Mutating a nanobody against a Nocardia YciI family protein

The starting design is a 119-residue nanobody (VHH) set against a YciI family protein from Nocardia. All structures and binding outcomes here are predictions from computer models, and none is a measurement.

Target sequence: MAYFVLKFVPHRPDFPADLSAAESSVMNEHFAYWQKCLQDRIAVVYGPVGDPGGVWGLAVVEVGTLADAHALRDRDPVVVGDLGVTEVYPMLNALVR

Starting nanobody: EVQLVESGGGVVQPGGSLRLSCAASGSTGFVYQMAWYRQAPGKQRELVALIRVGNVTKSADSVKGRFTISRVNAKDTVYLQMNSLRPEDTALYYCYMLSFINALPFNYWGQGTLVTVSS

Predicted complex (target, then binder):
């Protein structure tokens, strides 16, 4: 098992200000997707990061391979709905609770 | 329910000053950003100034050096100090807040306070 960082970077720099109805729908699906990942113990932690330069999304996942992490990225509703781009990075070491 | 209440608008002469305030009430969650927007008759709503976590601020070019946004750290209250007012600053000024509850974003708008700059 290995740990991976998924970093969601929204396309528009003011996201999630003034969400459209379409964006809101995708965000609700996105939240449900990661809640399921937390419940299944695939995700270690998930949440928006309050970076003063712009909000971005963090997930840390425990999966077998980089390909597994890419699959999680590709199924994320914010990626499917083209609200931004998710970067995937292996953690070189991870200390967890 | 979260409510934003603006105050401090009014009528002033060119070159005058006003201080707008906006107080948030209710369970606001984690407040990422508060801001002031304005809308003049026949124009689109435009950002005037914002303040984010860490007291990072940004202002529109049209108000730089004249308007200052600030907040009280222990409260969900934001101020806009407006100096050297011009007739083109006449608008309805809206308070805006972006917050997060359980990782979900929530956007809130006040009802606005009118600023009129005229002789």
């Amino acid at each position: 098992m290995a740990y991976f960082v998924l970093k969601f970077v929204p396309h528009r720099p003011d996201f999630p200000a003034d969400l459209s109805a379409a964006e809101s729908s995708v965000m609700n699906e996105h939240f449900a997707y990661w809640q399921k990942c937390l419940q299944d113990r695939i995700a270690v932690v998930y949440g928006p990061v309050g970076d003063p330069g712009g909000v971005w999304g963090l997930a840390v996942v425990e999966v077998g391979t980089l390909a597994d992490a890419h699959a999680l990225r590709d199924r994320d509703p914010v990626v499917v709905g083209d609200l931004g781009v998710t970067e995937v990075y292996p953690m070189l070491n991870a200390l967890v609770r | 329910e979260v409510q934003l209440v603006e105050s401090g608008g009014g009528v002033v002469q060119p070159g005058g000053s006003l201080r707008l305030s906006c107080a948030a009430s209710g369970s606001t969650g984690f407040v990422y950003q508060m801001a002031w927007y304005r809308q003049a008759p026949g124009k689109q709503r435009e950002l005037v100034a914002l303040i984010r976590v860490g007291n990072v601020t940004k202002s529109a070019d049209s108000v730089k050096g004249r308007f200052t946004i600030s907040r009280v750290n222990a409260k969900d209250t934001v101020y806009l100090q407006m100096n050297s007012l011009r007739p083109e600053d006449t608008a309805l000024y809206y308070c805006y807040m972006l917050s997060f509850i359980n990782a979900l974003p929530f956007n809130y708008w006040g009802q606005g306070t009118l600023v009129t700059v005229s002789s």

Residues are numbered sequentially along each chain, without an antibody numbering scheme. The nanobody's CDR1 and CDR2 meet the target loop from Gly50 to Val55. Its CDR3 lies across the target's Pro16 to Asp18 loop, reaching Pro48 on a strand and Phe31 on a helix. Each mutant changes one nanobody residue in the running best, which at first is the starting design.

1. Problem: Leu104 in CDR3 rests against target Phe31. How would you describe the predicted impact of L104R on binding? Solution: Positive, and the mutant becomes the running best. Arginine keeps the Phe31 contact, probably through its long hydrocarbon stem. Later models also show a hydrogen bond to target Asn28, which may explain the gain.

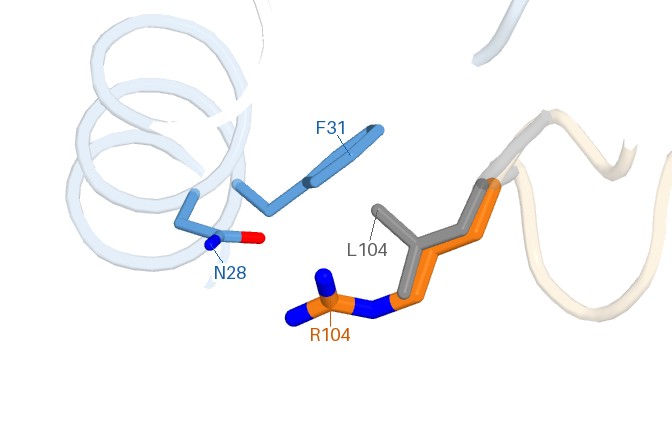
L104R beside target Asn28 and Phe31, with the old side chain gray, the new one orange and target residues blue. Each close-up shows one of several predicted models, with close polar atoms joined by dashes; the discussion ignores those that don't recur across predictions.

2. Problem: Tyr32 in CDR1 lies against target Gly50, Asp51 and Val55 and hydrogen-bonds to the backbone of Asp51 and Gly54. Is the modelled interaction likely to be reinforced by Y32I? Solution: No, it is likely undermined severely. The mutant cannot be placed reliably on the target. Isoleucine has neither a flat ring nor a hydroxyl, and this loop may need both.

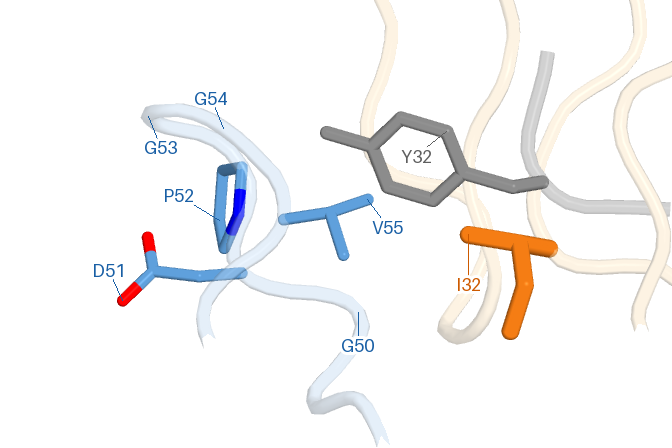
Y32I beside target residues Gly50 to Val55.

3. Problem: Tyr96, at the base of CDR3, only grazes target Ala17 and Asp18. How should Y96K rank against the running best in predicted binding? Solution: Above it, so the mutation is carried forward. Lysine forms a salt bridge with Asp18, and this charge pairing is probably worth more than the ring's glancing contact.

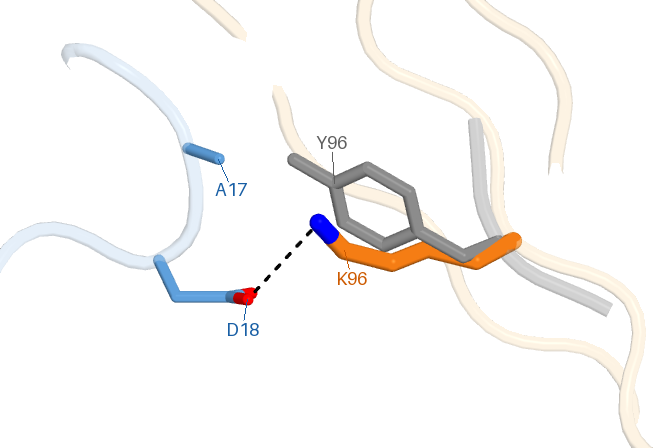
Y96K beside target Ala17 and Asp18.

4. Problem: Phe100 in CDR3 nestles among target Pro16, Pro48 and Val55. Would F100V be predicted to bind weaker than the running best, or stronger? Solution: Much weaker. Valine reaches only Pro48, and nanobody Asn107 loses its hydrogen bond to the target's Asp18 backbone. The side chain seems too short to span this hydrophobic patch.

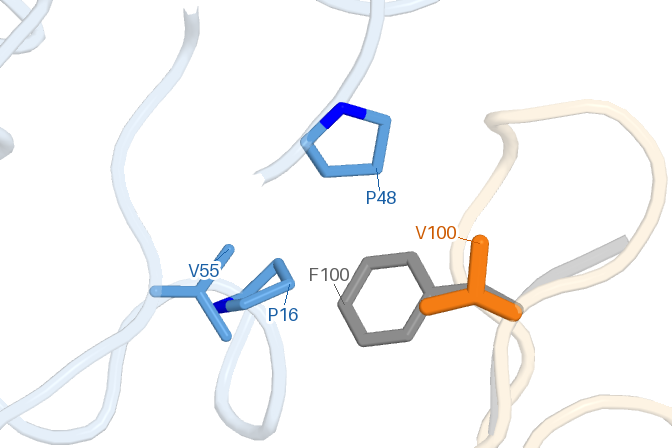
F100V beside target Pro16, Pro48 and Val55.

5. Problem: Phe100 remains against target Pro16, Pro48 and Val55. What impact on binding would you expect from F100L? Solution: Strongly negative, by prediction. Though longer than valine, leucine also touches only Pro48. Hydrophobicity alone appears insufficient without the ring's breadth.

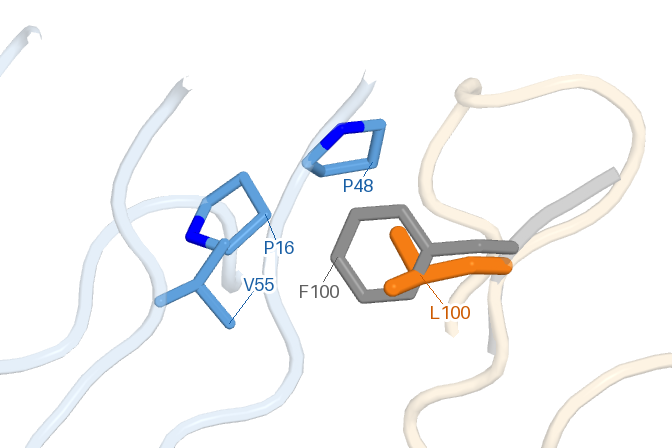
F100L beside target Pro16, Pro48 and Val55.

6. Problem: Tyr32 both leans on and hydrogen-bonds to the target's Gly50 to Val55 loop. Is Y32Q expected to reinforce the interaction? Solution: No, it is predicted to undermine it badly. Glutamine retains contact with Gly50 and Val55 and the backbone bond to Asp51, but loses the Gly54 bond and the snug fit against Asp51. A flexible amide seems a poor substitute for a rigid ring.

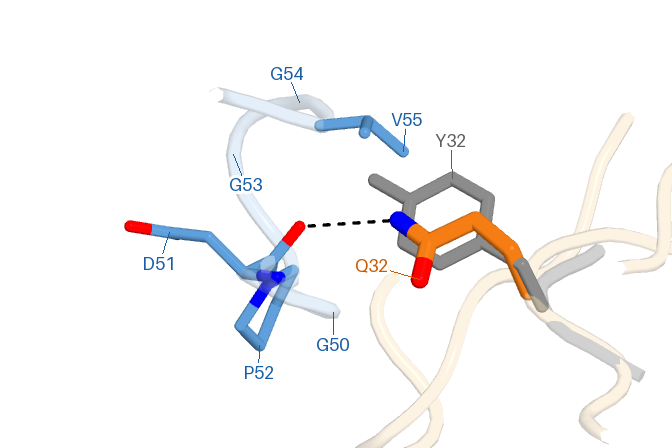
Y32Q beside target residues Gly50 to Val55.

7. Problem: Tyr32 has its backbone partners, target Asp51 and Gly54, in the running best. Where should Y32H rank in predicted binding? Solution: Far below the running best. Histidine touches Gly50 and Val55 but makes neither bond, and nanobody Arg104 loses its bond to target Asn28. The smaller ring probably lacks tyrosine's reach.

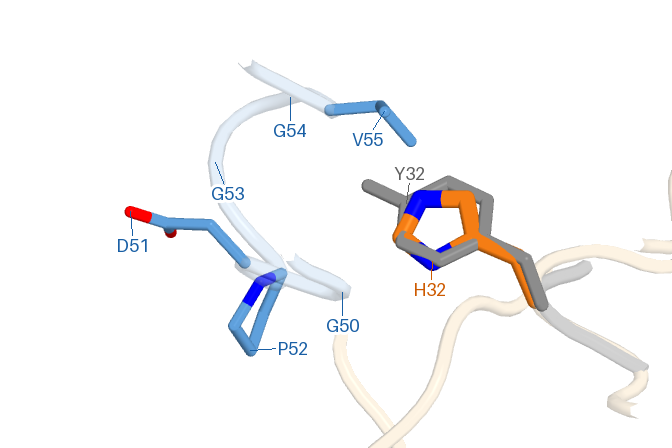
Y32H beside target residues Gly50 to Val55.

8. Problem: Pro105 in CDR3 contacts target Pro16 and Phe31. Would P105M bind weaker or stronger in the model? Solution: Much weaker. Methionine keeps Pro16 but trades Phe31 for target Leu19, while nanobody Asn107 loses its Ala17 contact and Asp18 backbone bond. Replacing a rigid proline with a long, flexible side chain may unsettle CDR3.

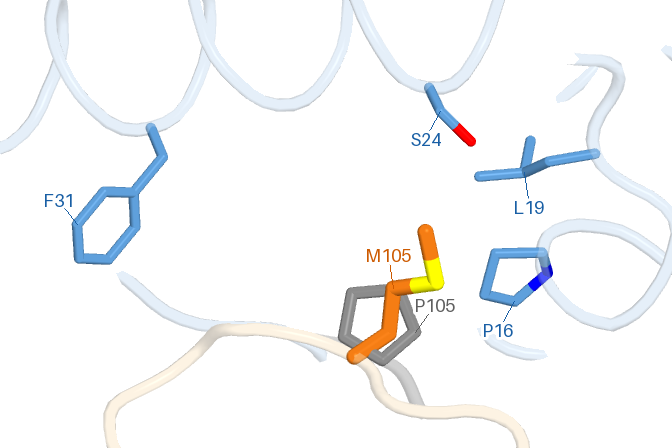
P105M beside target Pro16, Leu19, Ser24 and Phe31.

9. Problem: Leu98 in CDR3 covers target Pro16 and Ala17. How would you describe the predicted impact of L98I? Solution: Negligible, and the running best stands. Isoleucine covers the same residues, suggesting that this spot tolerates different branching in a hydrophobic side chain.

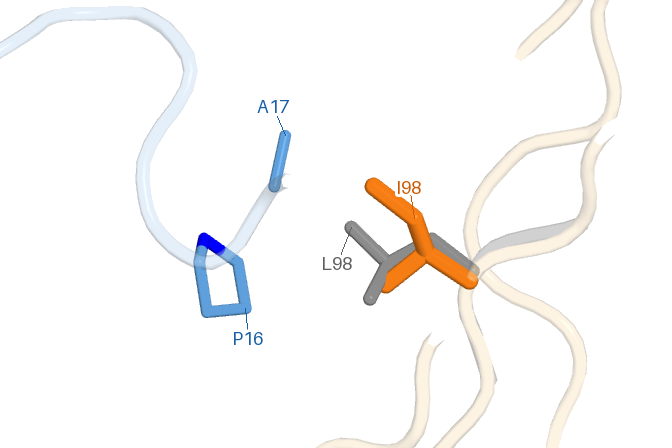
L98I beside target Pro16 and Ala17.

10. Problem: Pro105 still sits against target Pro16 and Phe31. Is the modelled interaction likely to be reinforced by P105A? Solution: No, likely undermined. Alanine keeps Pro16 and loses Phe31, although nanobody Tyr32 gains contact with target Gly54. Both replacements give up Phe31 and proline's backbone constraint, while methionine's bulk may account for its larger penalty.

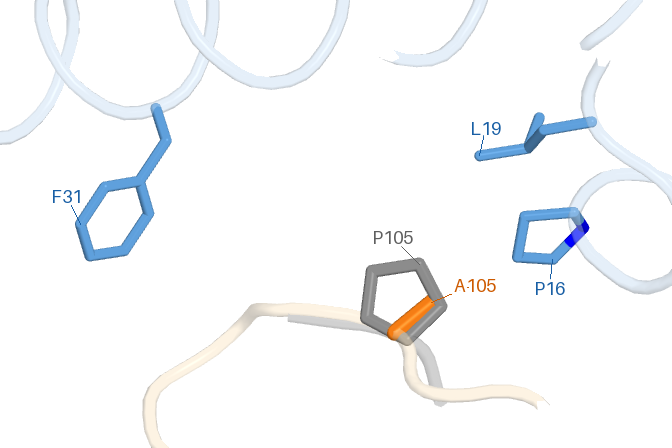
P105A beside target Pro16, Leu19 and Phe31.

11. Problem: Phe30 in CDR1 has no lasting contact with the target. How should F30V rank in predicted binding? Solution: Above the running best, which it replaces. Valine makes no lasting contact either, so the contacts do not explain the gain. An indirect effect on CDR1's shape is possible.

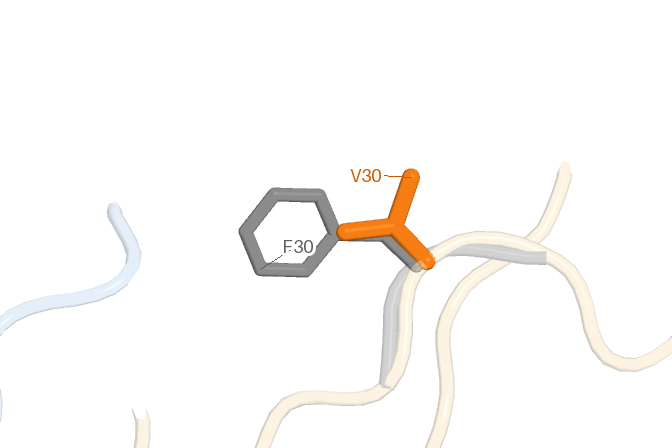
F30V, with no target residue close enough to be drawn.

12. Problem: Leu98 rests on target Pro16 and Ala17. Would you expect L98R to bind weaker or stronger? Solution: Weaker, by prediction. Arginine keeps Ala17 and hydrogen-bonds to the backbone of target Asp14, but leaves Pro16. Nanobody Asn107 also loses its contacts with target Pro16 to Asp18. The new bond probably cannot make up for uncovering the hydrophobic proline.

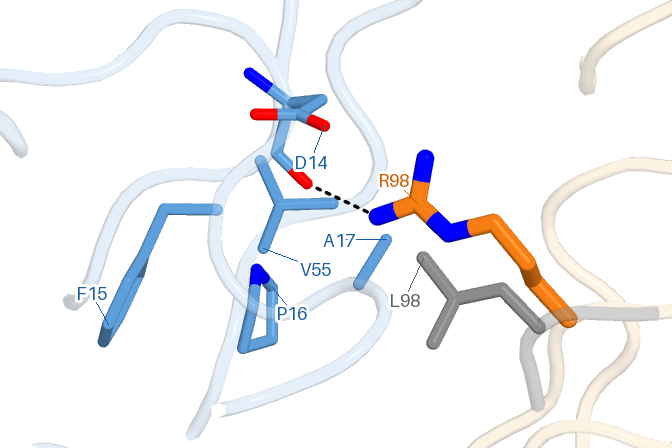
L98R beside target Asp14, Phe15, Pro16, Ala17 and Val55.

13. Problem: Tyr32 contacts the target's Gly50 to Val55 loop, including the acidic Asp51. What is the predicted impact of Y32R on binding? Solution: Strongly negative, and the model finds no dependable arrangement for the complex. Tyrosine bonds to the backbone of Asp51, so what matters here is probably shape more than an opposite charge.

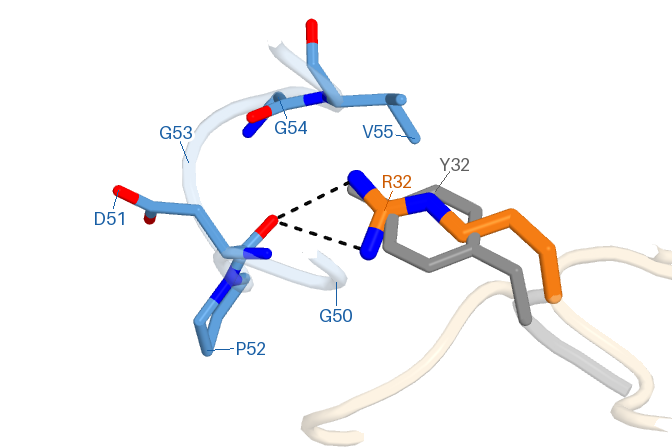
Y32R beside target residues Gly50 to Val55.

14. Problem: Leu98 still lies over target Pro16 and Ala17. Is L98G expected to reinforce the interaction? Solution: No, it is predicted to undermine it. Glycine makes no lasting contact. Nanobody Tyr32 gives up target Gly50 and Asp51, instead touching Pro16 and bonding to the Ala17 backbone. It seems to drift into the vacancy at the cost of its usual hold.

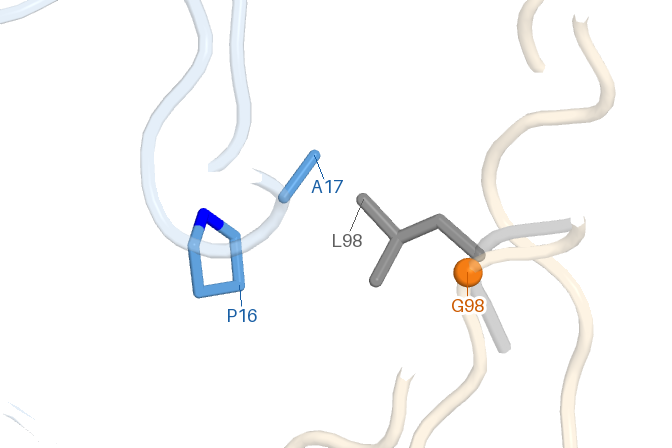
L98G beside target Pro16 and Ala17.

15. Problem: Phe100 touches target Pro16, Pro48 and Val55 in a running best that now carries F30V. How should F100L rank in predicted binding on this background? Solution: Far below the running best. This time no trustworthy placement emerges, which again suggests that the aromatic ring anchors the interface.

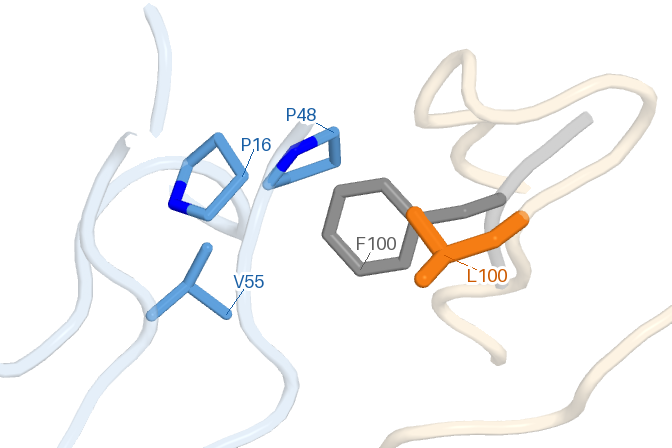
F100L beside target Pro16, Pro48 and Val55.

16. Problem: Ala103 in CDR3 now touches target Tyr46. Would A103T be predicted to bind weaker or stronger? Solution: Probably neither, so alanine stays. Threonine extends the contact along the target strand to Gly47 and Pro48. There seems to be room for it, but touching more residues need not bring a gain.

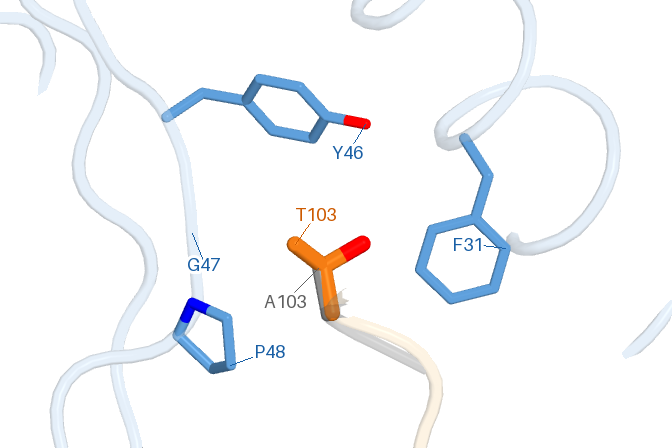
A103T beside target Phe31, Tyr46, Gly47 and Pro48.

17. Problem: Arg52 in CDR2 leans on target Pro52 and hydrogen-bonds to its backbone. How would you describe the predicted impact of R52P? Solution: Negative. The new proline only brushes the target's Pro52, and nanobody Val56 loses contact with that residue too. Proline cannot donate a hydrogen bond and may also distort CDR2.

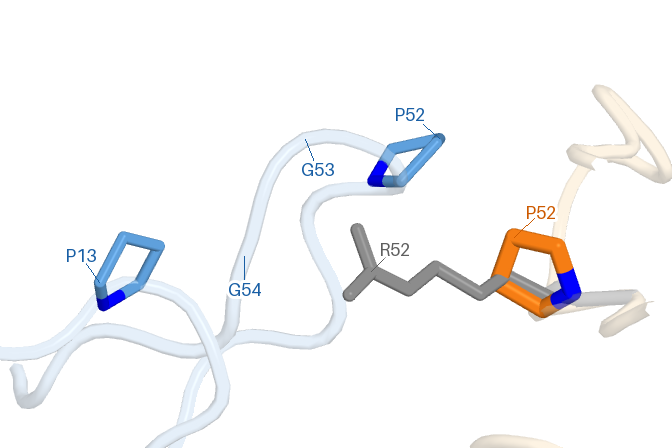
R52P beside target Pro13, Pro52, Gly53 and Gly54.

18. Problem: Leu98 contacts target Pro16 and Ala17. Is the modelled interaction likely to be reinforced by L98M? Solution: No, likely left as is, and leucine stays. Methionine covers both residues, although nanobody Asn107 loses its contacts with target Pro16 to Asp18. L98R shares that loss, so its penalty more plausibly comes from the charge or the uncovered Pro16.

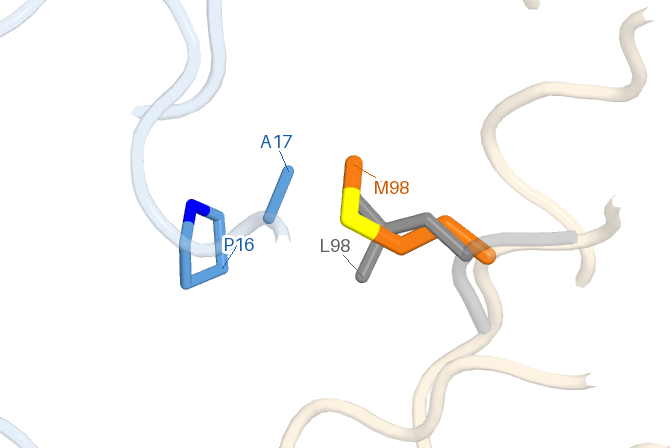
L98M beside target Pro16 and Ala17.

19. Problem: Arg104 lies against target Phe31 and hydrogen-bonds to target Asn28. Where should R104N rank in predicted binding? Solution: Below the running best. Asparagine keeps Phe31 but loses the bond, probably because it is too short. New contacts from nanobody Ala103 to target Pro48 and from nanobody Pro105 to target Met27 do not compensate.

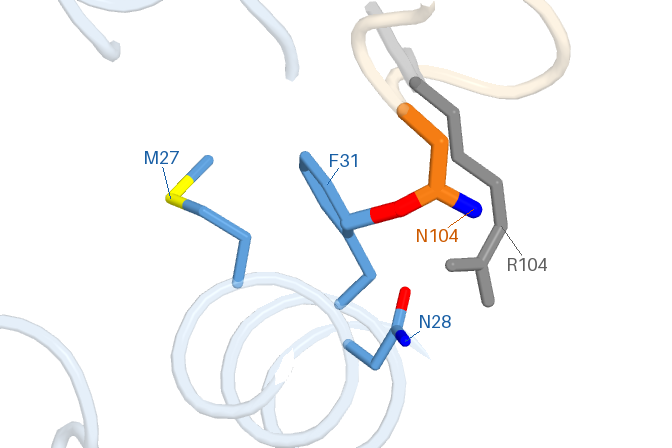
R104N beside target Met27, Asn28 and Phe31.

The best design overall carries L104R, Y96K and F30V. It is predicted to bind far better than the starting design, and its interface is modelled with confidence.

Final nanobody: EVQLVESGGGVVQPGGSLRLSCAASGSTGVVYQMAWYRQAPGKQRELVALIRVGNVTKSADSVKGRFTISRVNAKDTVYLQMNSLRPEDTALYYCKMLSFINARPFNYWGQGTLVTVSS

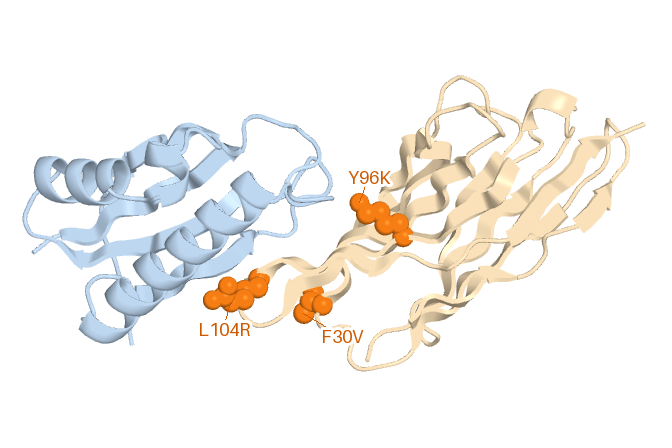
The final complex, with the target pale blue, the nanobody pale orange and the side chains that differ from the start as orange spheres.

The predictions favor a binder built around two aromatic anchors. Tyr32 fits the target's Gly50 to Val55 loop and bonds to its backbone, while Phe100 spans target Pro16, Pro48 and Val55. Every replacement tried at either position carries a large predicted penalty. Around them, the models favor Pro105 against target Pro16 and Phe31, and a medium hydrophobic side chain at position 98 (leucine, isoleucine or methionine) over target Pro16 and Ala17.

Long, basic side chains are favored where they find polar partners: Lys96 with target Asp18, Arg104 with target Asn28, and Arg52 with the target's Pro52 backbone. Position 103 accepts alanine or threonine, and valine is preferred to phenylalanine at position 30 for reasons the contacts leave open. The predictions argue against replacing either anchor or Pro105, putting arginine or glycine at position 98, and trading the arginines at 52 and 104 for short side chains that lose their hydrogen bonds.